# Mutating a nanobody against a GGDEF domain

The surface this nanobody covers is made of helices and neighbouring loops, with both hydrophobic and polar side chains. It belongs to a GGDEF domain-containing protein from Methylomonas. Every structure and binding effect described here, however plausible, is computed rather than measured.

Target: MDIDRFKRINDSYGHIIGDNVIKFVASLMCQFAFPHHHVARYGGEELAIIMPDTTLEEAREICENIRAAMEKSHLRRKANNEVIGIVTISIGIARLQCGENVENFIIRADKALYQAKENGRNRVVC

Starting binder: EVQLAESGGGLVEPGGSLRLSCAASGRTSSIEFMGWGRQAPGKQRELVATISRDGKTIYVDSVKGRFTISRDNAKNTVYLQMNSLKPEDTAVYYCNALSAELWDSNNLSWGQGTQVTVSS

Structure prediction before any mutation:
């Protein structure tokens, strides 16, 4: 997962707000993921869910629910409830294939994520 | 801050039903998601169901078809209708709320819990 236009958030609101946006996305993923799934921060603005024992159809539904939830969220910057602009995420999904090495698996997920961004962001691509 | 108050727990026979309620108070305007978790004796707390502000639901597999989560946004209240209860559903059930506040890194709040016991 990648937070859409994250540099703009940091430039507009500063890195403290940007870091808290990442924390909110992680909390959202934890709320929607199954108990046996693993949510991790993969890079600066990249997040991952590892979904053992999960069909591709289930994973797609979970990820679409997370994407839709993020799009509808009203993120608030201060205790006075001032809302920042709409923040969206782009999601790439891959299912581990039989005999596939980890490197190729990650590459397929990254390719799907790149496609989500190229197709206009704020979407899930398998 | 968001305060959560659960109610509706109790003792029920296998196959029975219970309805849990959770009312949120405090800074409720920032709540985007409400849900239920549970903790059985000797186990970790697990998420049971969540519902978004616009009514989208997710359930863990073990409760699908038996439990229904619903939400009244005007009352800031979430409900869990539990049908066809099994002994393995015995746990303390905790309400949760996910707030969209960026000035506090602890966006997920939990209630105090209500005991549900399923036994003959």
């Amino acid at each position: 997962m990648d937070i859409d236009r994250f540099k703009r958030i940091n430039d507009s609101y500063g890195h403290i707000i940007g870091d808290n946006v990442i924390k909110f996305v992680a909390s959202l993923m934890c709320q929607f993921a199954f108990p046996h799934h693993h949510v991790a921060r993969y890079g600066g603005e990249e997040l991952a869910i590892i979904m053992p024992d999960t069909t591709l159809e289930e994973a797609r539904e979970i990820c679409e629910n997370i994407r839709a939830a993020m799009e509808k969220s009203h993120l608030r910057r201060k205790a006075n409830n001032e809302v920042i602009g709409i923040v969206t995420i782009s999601i790439g999904i891959a299912r581990l294939q039989c005999g596939e090495n980890v490197e190729n698996f990650i590459i397929r997920a990254d390719k799907a994520l790149y496609q989500a961004k190229e197709n206009g962001r704020n979407r899930v691509v398998c | 801050e968001v305060q959560l108050a659960e109610s509706g727990g109790g003792l029920v026979e296998p196959g029975g039903s219970l309805r849990l309620s959770c009312a949120a108070s405090g800074r409720t305007s920032s709540i985007e998601f409400m849900g239920w978790g549970r903790q059985a004796p000797g186990k970790q707390r697990e998420l049971v169901a969540t519902i978004s502000r616009d009514g989208k639901t997710i359930y863990v597999d073990s409760v699908k078809g038996r439990f229904t989560i619903s939400r009244d946004n005007a009352k800031n209240t979430v409900y869990l209708q539990m049908n066809s209860l099994k002994p393995e559903d015995t746990a303390v059930y905790y309400c949760n709320a996910l707030s969209a506040e960026l000035w506090d890194s602890n966006n997920l709040s939990w209630g105090q819990g209500t005991q549900v016991t399923v036994s003959s």

Residues are numbered sequentially along each chain, not by an antibody scheme. Mutations are always in the binder, and each round is compared with the running best.

## Round 1: F33W

The starting binder has no reliable pose, so F33 in CDR1 has no known contacts. What happens to affinity when F33W is introduced?

Prediction: Affinity rises, and this becomes the running best. W33 lies against target A69 and K72 and hydrogen bonds to S73. Tryptophan's broader ring and its NH donor, which phenylalanine lacks, probably help anchor the binder.

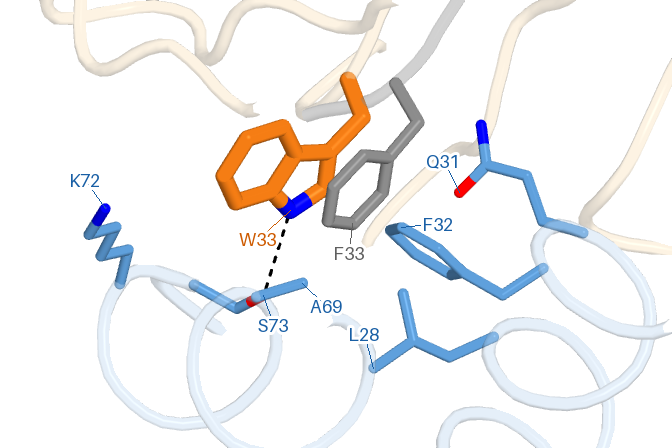
F33W near target A69, K72 and S73, with the old side chain gray, the new one orange and target residues blue. Only one of the repeated predictions is pictured each time, with dashes for its possible hydrogen bonds; some don't hold up in repeat predictions, and the text doesn't count them.

## Round 2: I58S

In CDR2, I58 rests on target F32, N65, A68 and A69. Would swapping the running best for the I58S variant improve binding?

Prediction: No, a large setback. The model no longer places the binder with confidence. Serine is probably too small and polar to cover this mostly hydrophobic patch.

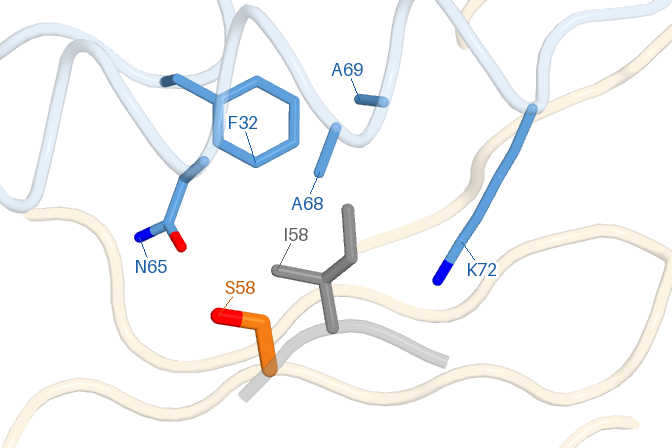
I58S beside target F32, N65, A68 and A69.

## Round 3: I58T+E101S+L102T+L108I

Besides I58, this changes three CDR3 residues. E101 grazes target R76, and L108 contacts target C30 and Q31. L102 nestles among target I17, N20, V21, L75, R76 and I84, its backbone hydrogen bonding to N20 and R76. Does this version bind better?

Prediction: No, binding declines sharply, and no dependable pose remains. Threonine at 58 and 102 may give up too much hydrophobic contact, though the mutations cannot be separated.

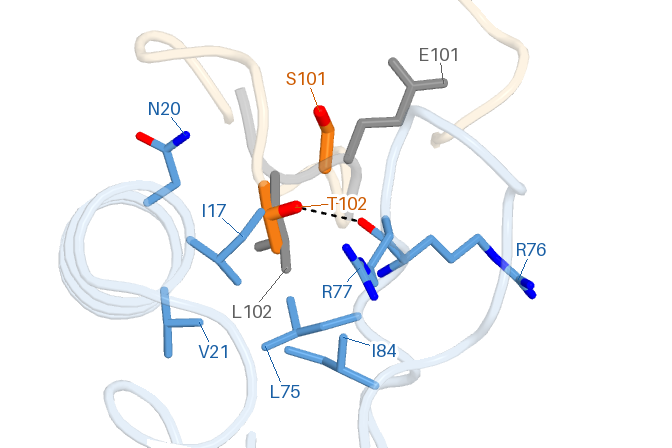
L102T and E101S near target I17, N20, V21, L75 and R76.

## Round 4: I58V+L102R

Binder I58 covers the patch around target F32, and L102 fills the pocket by target I17 and V21. Suppose I58V+L102R is introduced: what happens to binding?

Prediction: Binding decreases greatly, and the placement becomes uncertain. Valine may underfill its patch, while arginine brings a positive charge to a greasy pocket near target R76 and R77. Either could be responsible.

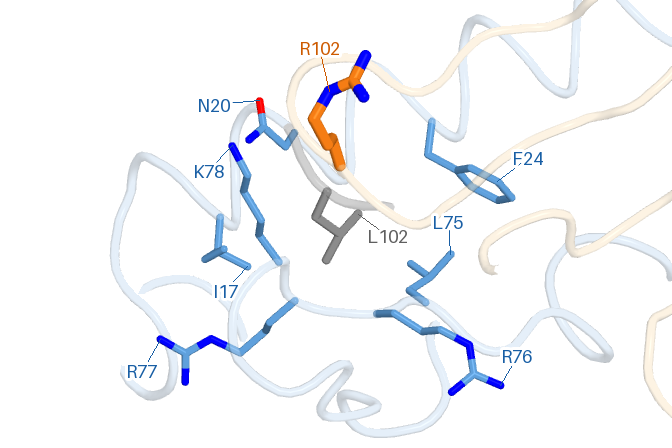
L102R, laid onto the earlier design's pose, with target I17, N20, L75, R76 and R77.

## Round 5: Y59L+L98F+L108D

Y59 in CDR2 brushes target N65. In CDR3, L98 sits against target F24, S27, L28 and Q31, and L108 against C30 and Q31. Is this combination favourable or unfavourable?

Prediction: Strongly unfavourable, with no trustworthy pose. A rigid ring at 98 may crowd the helix, but the other mutations could also contribute.

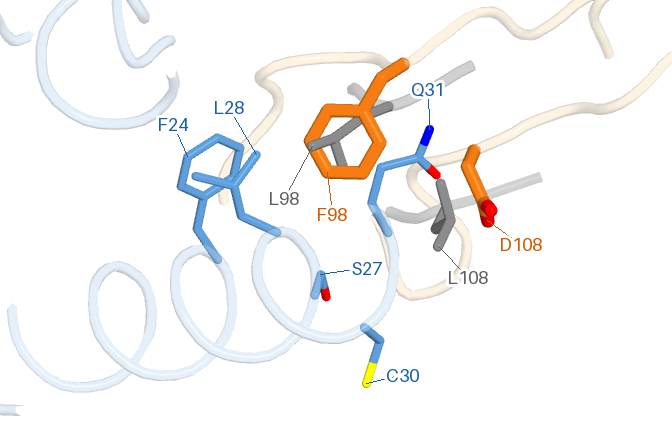
L98F and L108D beside target F24, S27, L28, C30 and Q31.

## Round 6: E32K+A100S+D104E

E32 in CDR1 contacts target S73 and hydrogen bonds to H74. In CDR3, A100 meets target F24 and L75 and pairs backbones with R76, while D104 skims target N20. Would these mutations raise or lower binding?

Prediction: Lower it, most likely by a lot. The complex loses its defined arrangement. Reversing the charge at 32 may break the bonds to H74, and serine may suit the nonpolar surroundings of 100 poorly.

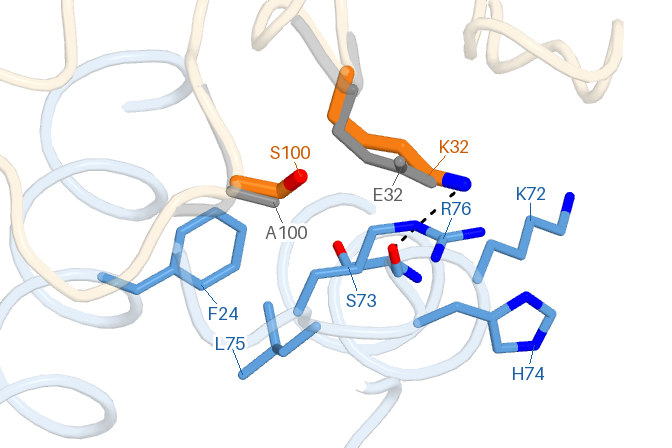
E32K and A100S near target F24, S73, H74, L75 and R76.

## Round 7: K56S+T57P+L108N

In CDR2, K56 leans on target K72 and T57 just reaches it. L108 contacts target C30 and Q31. What happens to affinity with these mutations?

Prediction: Affinity holds about steady, and the running best stays. S56 still meets K72, while P57 and N108 make no lasting contact. Binder N107 gains a hydrogen bond to target S27, and a few contacts elsewhere disappear. The replaced side chains seem dispensable, unless gains and losses cancel.

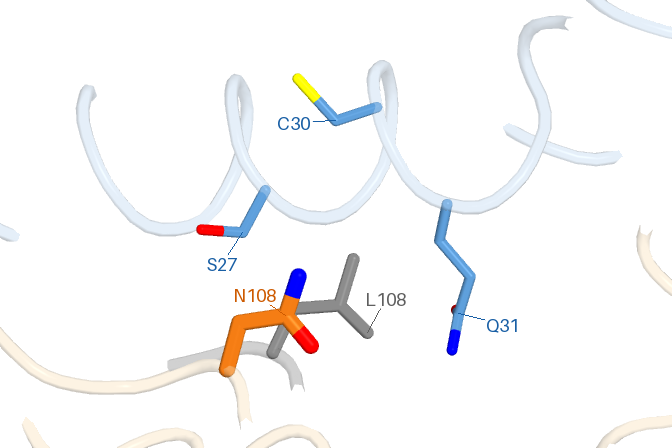
L108N beside target S27, C30 and Q31.

## Round 8: S52N+N107F

S52 in CDR2 has no stable contact, and N107 in CDR3 only grazes target F24 and S27. Would switching to this variant improve binding?

Prediction: Yes, an improvement, and both mutations carry forward. N52 hydrogen bonds to the backbone of target K72, and F107 settles on target K23, F24 and S27. Binder D54 also gains a hydrogen bond to target H74. The longer polar reach and the added aromatic surface may both help.

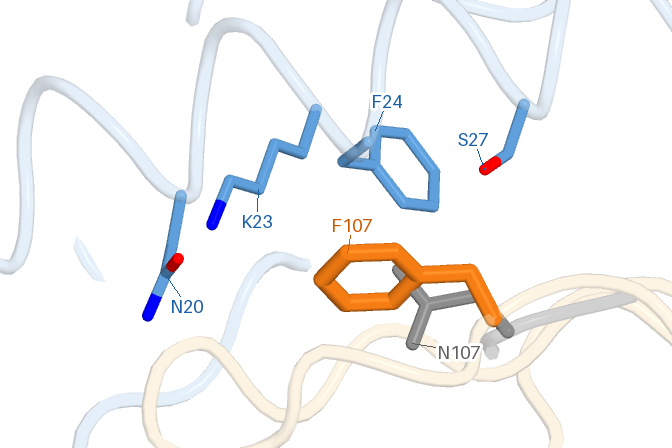
N107F near target K23, F24 and S27.

## Round 9: L102Y

L102 occupies the pocket formed by target I17, N20, V21, L75, R76 and I84. Does the L102Y version bind better than the running best?

Prediction: No, binding declines steeply. Y102 keeps the backbone hydrogen bond to N20 but lies against target N20, R77 and K78, losing the hydrophobic contacts and the backbone pairing with R76. Binder E32 also loses a hydrogen bond to target H74. The pocket appears to fit leucine but not a long, polar-tipped ring.

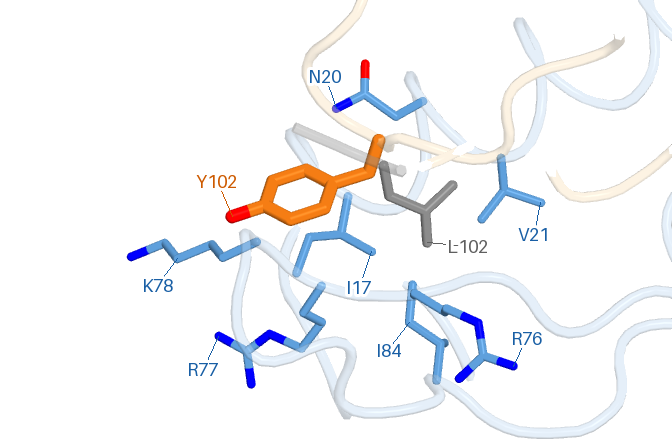
L102Y with target I17, N20, V21, R76, R77 and K78.

## Round 10: N96Y+S99M+F107E

In CDR3, N96 hydrogen bonds to target Q31, S99 brushes target F24, and F107 covers target K23, F24 and S27. If all three mutations go in, what happens to binding?

Prediction: Binding decreases. Y96 and M99 keep much the same contacts, but E107 makes none that persist, and binder L98 loses target Q31. Removing the ring at 107 is the likeliest cause, and scattered new contacts apparently fail to compensate.

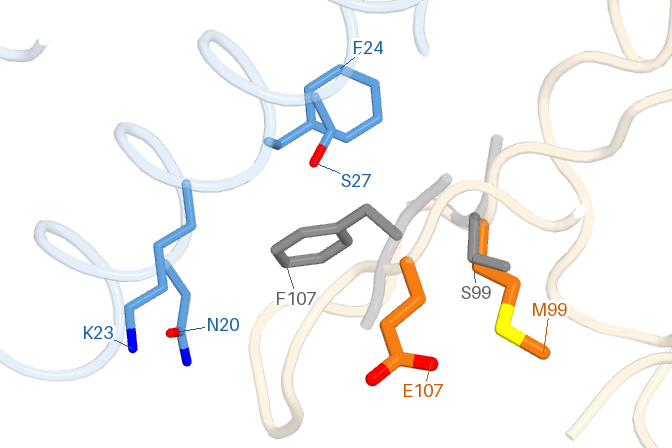
F107E and S99M near target K23, F24 and S27.

## Round 11: W33L+D54L+I58T+L108D

W33 contacts target A69, K72 and S73, and D54 in CDR2 hydrogen bonds to target H74. I58 rests by target F32, and L108 by target C30 and Q31. Is this set favourable or unfavourable?

Prediction: Very unfavourable, leaving no credible pose. Leucine cannot make the side-chain hydrogen bonds of W33 or D54, and position 58 shrinks too, so several losses probably add up.

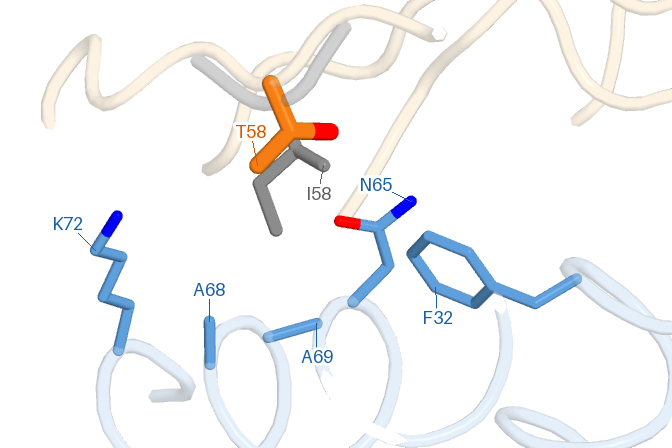
I58T, laid onto the earlier design's pose, beside target F32, N65, A68 and A69.

## Round 12: W33F

W33 lies along target A69 and K72 and hydrogen bonds to S73. Would restoring phenylalanine raise or lower binding?

Prediction: Lower it, most likely by a wide margin. The pose becomes unreliable even with N52 and F107 present. An aromatic ring alone seems insufficient, pointing to tryptophan's size, its hydrogen bond or both.

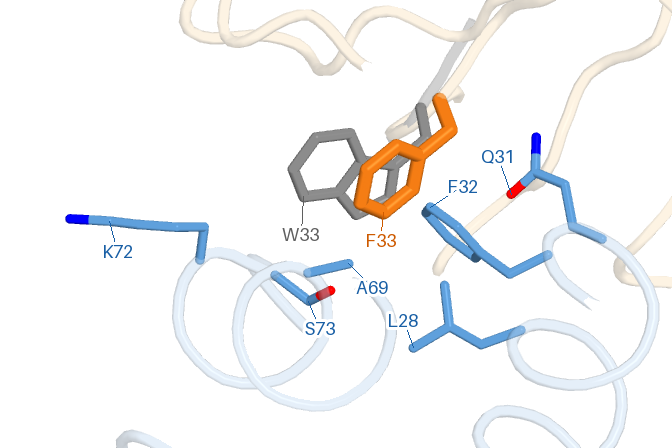
W33F near target A69, K72 and S73.

## Round 13: I58T

I58 spans target F32, N65, A68 and A69. What happens to affinity when I58T is introduced alone?

Prediction: Affinity falls sharply. T58 retains only N65. Binder W33 also loses target K72, and binder D54 its hydrogen bond to target H74, suggesting that hydrophobic bulk at 58 steadies the neighbouring contacts. This mutation could by itself explain rounds 3 and 11.

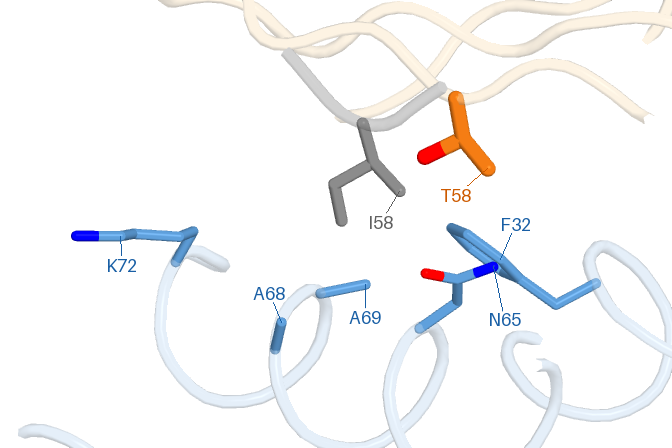
I58T with target F32, N65, A68 and A69.

## Round 14: I58F+W103D+S105P

I58 sits on the patch around target F32. In CDR3, W103 lies along target R76, R77 and K78, while S105 has no regular partner. Would this variant improve on the running best?

Prediction: Yes, an improvement, and all three mutations are kept. F58 covers the same residues as isoleucine. D103 forms a salt bridge with target R77 and a hydrogen bond to the backbone of K78, and P105 meets target N20. Fuller packing, complementary charge and a stiffer loop could each contribute.

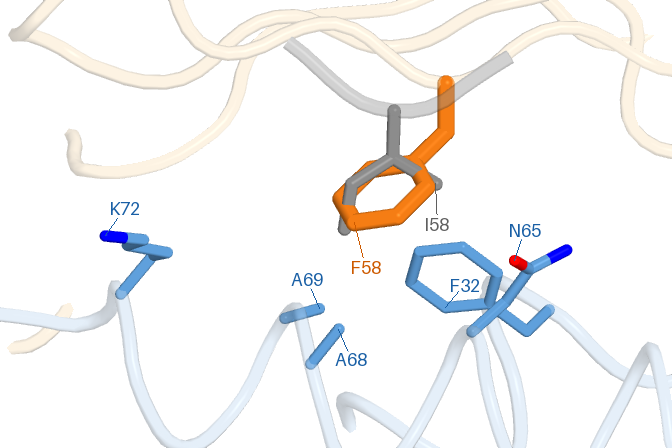
I58F beside target F32, N65, A68 and A69.

## Round 15: K56S+L98M+E101D+L108V

K56 contacts target K72, L98 target F24, S27 and L28, and E101 target K78. L108 only skims target S27, C30 and Q31. Does this version bind better?

Prediction: Yes, binding improves, and this becomes the running best. S56 and M98 keep the same partners, V108 brushes S27, and D101 adds a hydrogen bond to the backbone of K78. Binder D103 gains packing against target R77, though some framework contacts go. A closer fit to the basic loop may explain the gain, but no mutation is isolated.

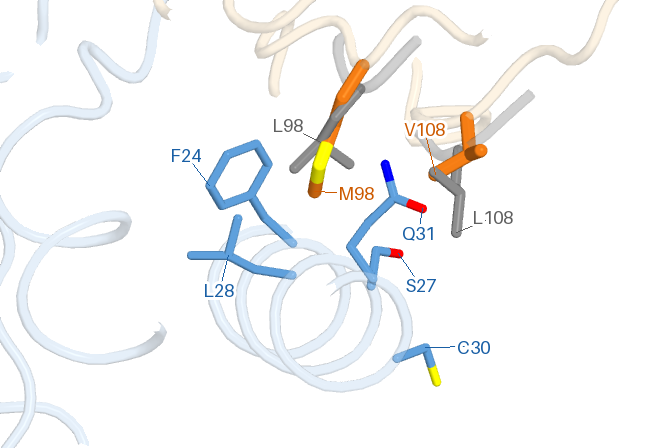
L98M and L108V near target F24, S27, L28 and Q31.

## Round 16: V108E

V108 makes only glancing contact with target S27. Suppose it becomes glutamate: what happens to binding?

Prediction: Binding stays about level, and V108 is retained. E108 just reaches target Q31. This position appears peripheral enough to tolerate a charge, so L108D is probably not the main problem in rounds 5 and 11.

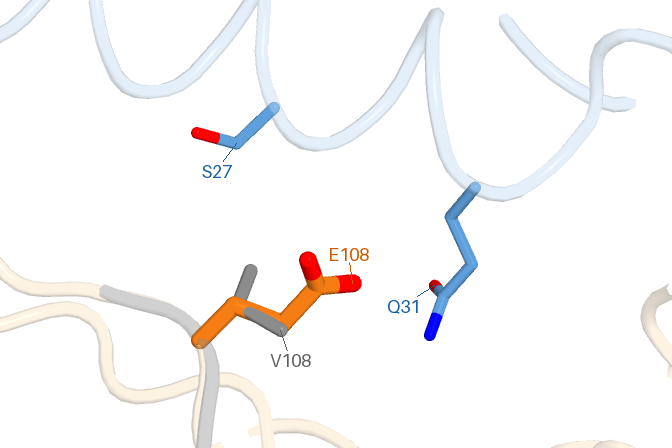
V108E beside target S27 and Q31.

## Round 17: S29P+F107W

S29 in CDR1 makes no consistent contact, and F107 rests on target K23 and F24. Is this pair favourable or unfavourable?

Prediction: Unfavourable, so neither mutation is kept. P29 stays clear of the target. W107 keeps K23 and F24 and reaches target N20, which binder P105 loses. The larger ring may displace P105, or proline may distort CDR1, but the contacts do not settle it.

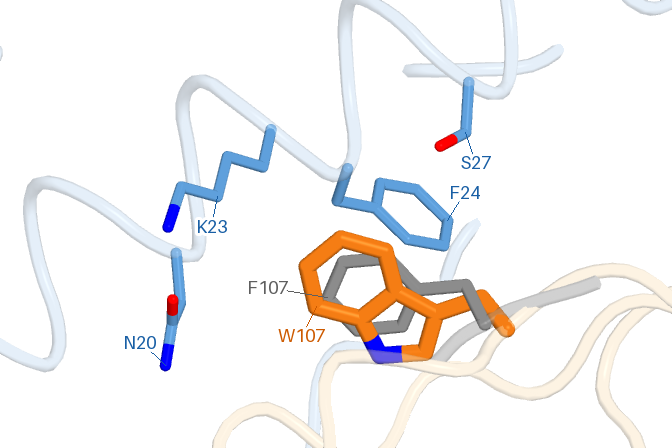
F107W near target N20, K23 and F24.

## What the target wants

The best design overall comes from round 15. It has a confidently modelled interface and is predicted to bind far better than the start.

Final binder: EVQLAESGGGLVEPGGSLRLSCAASGRTSSIEWMGWGRQAPGKQRELVATINRDGSTFYVDSVKGRFTISRDNAKNTVYLQMNSLKPEDTAVYYCNAMSADLDDPNFVSWGQGTQVTVSS

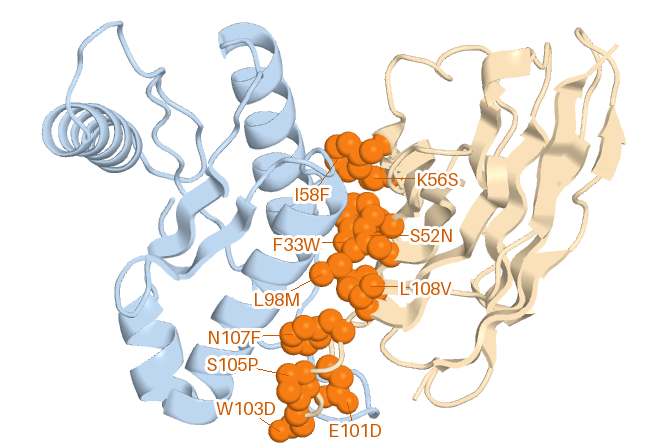
The whole final complex, target pale blue and binder pale orange, with side chains that differ from the start as orange spheres.

The predictions favour three anchors, each supported by a single-mutation comparison: tryptophan at binder position 33 beside target A69, K72 and S73; a bulky hydrophobic residue at 58, isoleucine or phenylalanine, over target F32, A68 and A69; and leucine at 102 in the pocket of target I17, V21, L75 and I84.

With less certainty, since these mutations come in groups, they favour phenylalanine at 107 and leucine or methionine at 98 around target F24, aspartates at 101 and 103 facing target R77 and K78, and asparagine at 52 reaching the backbone of target K72. Binder E32's hydrogen bonds to target H74 and the backbone pairing of A100 and L102 with target R76 also look worth preserving, whereas position 108 seems tolerant.

The changes the predictions advise avoiding are a smaller ring at 33, small polar residues at 58, tyrosine at 102 and, more tentatively, a charge at 102 or 107.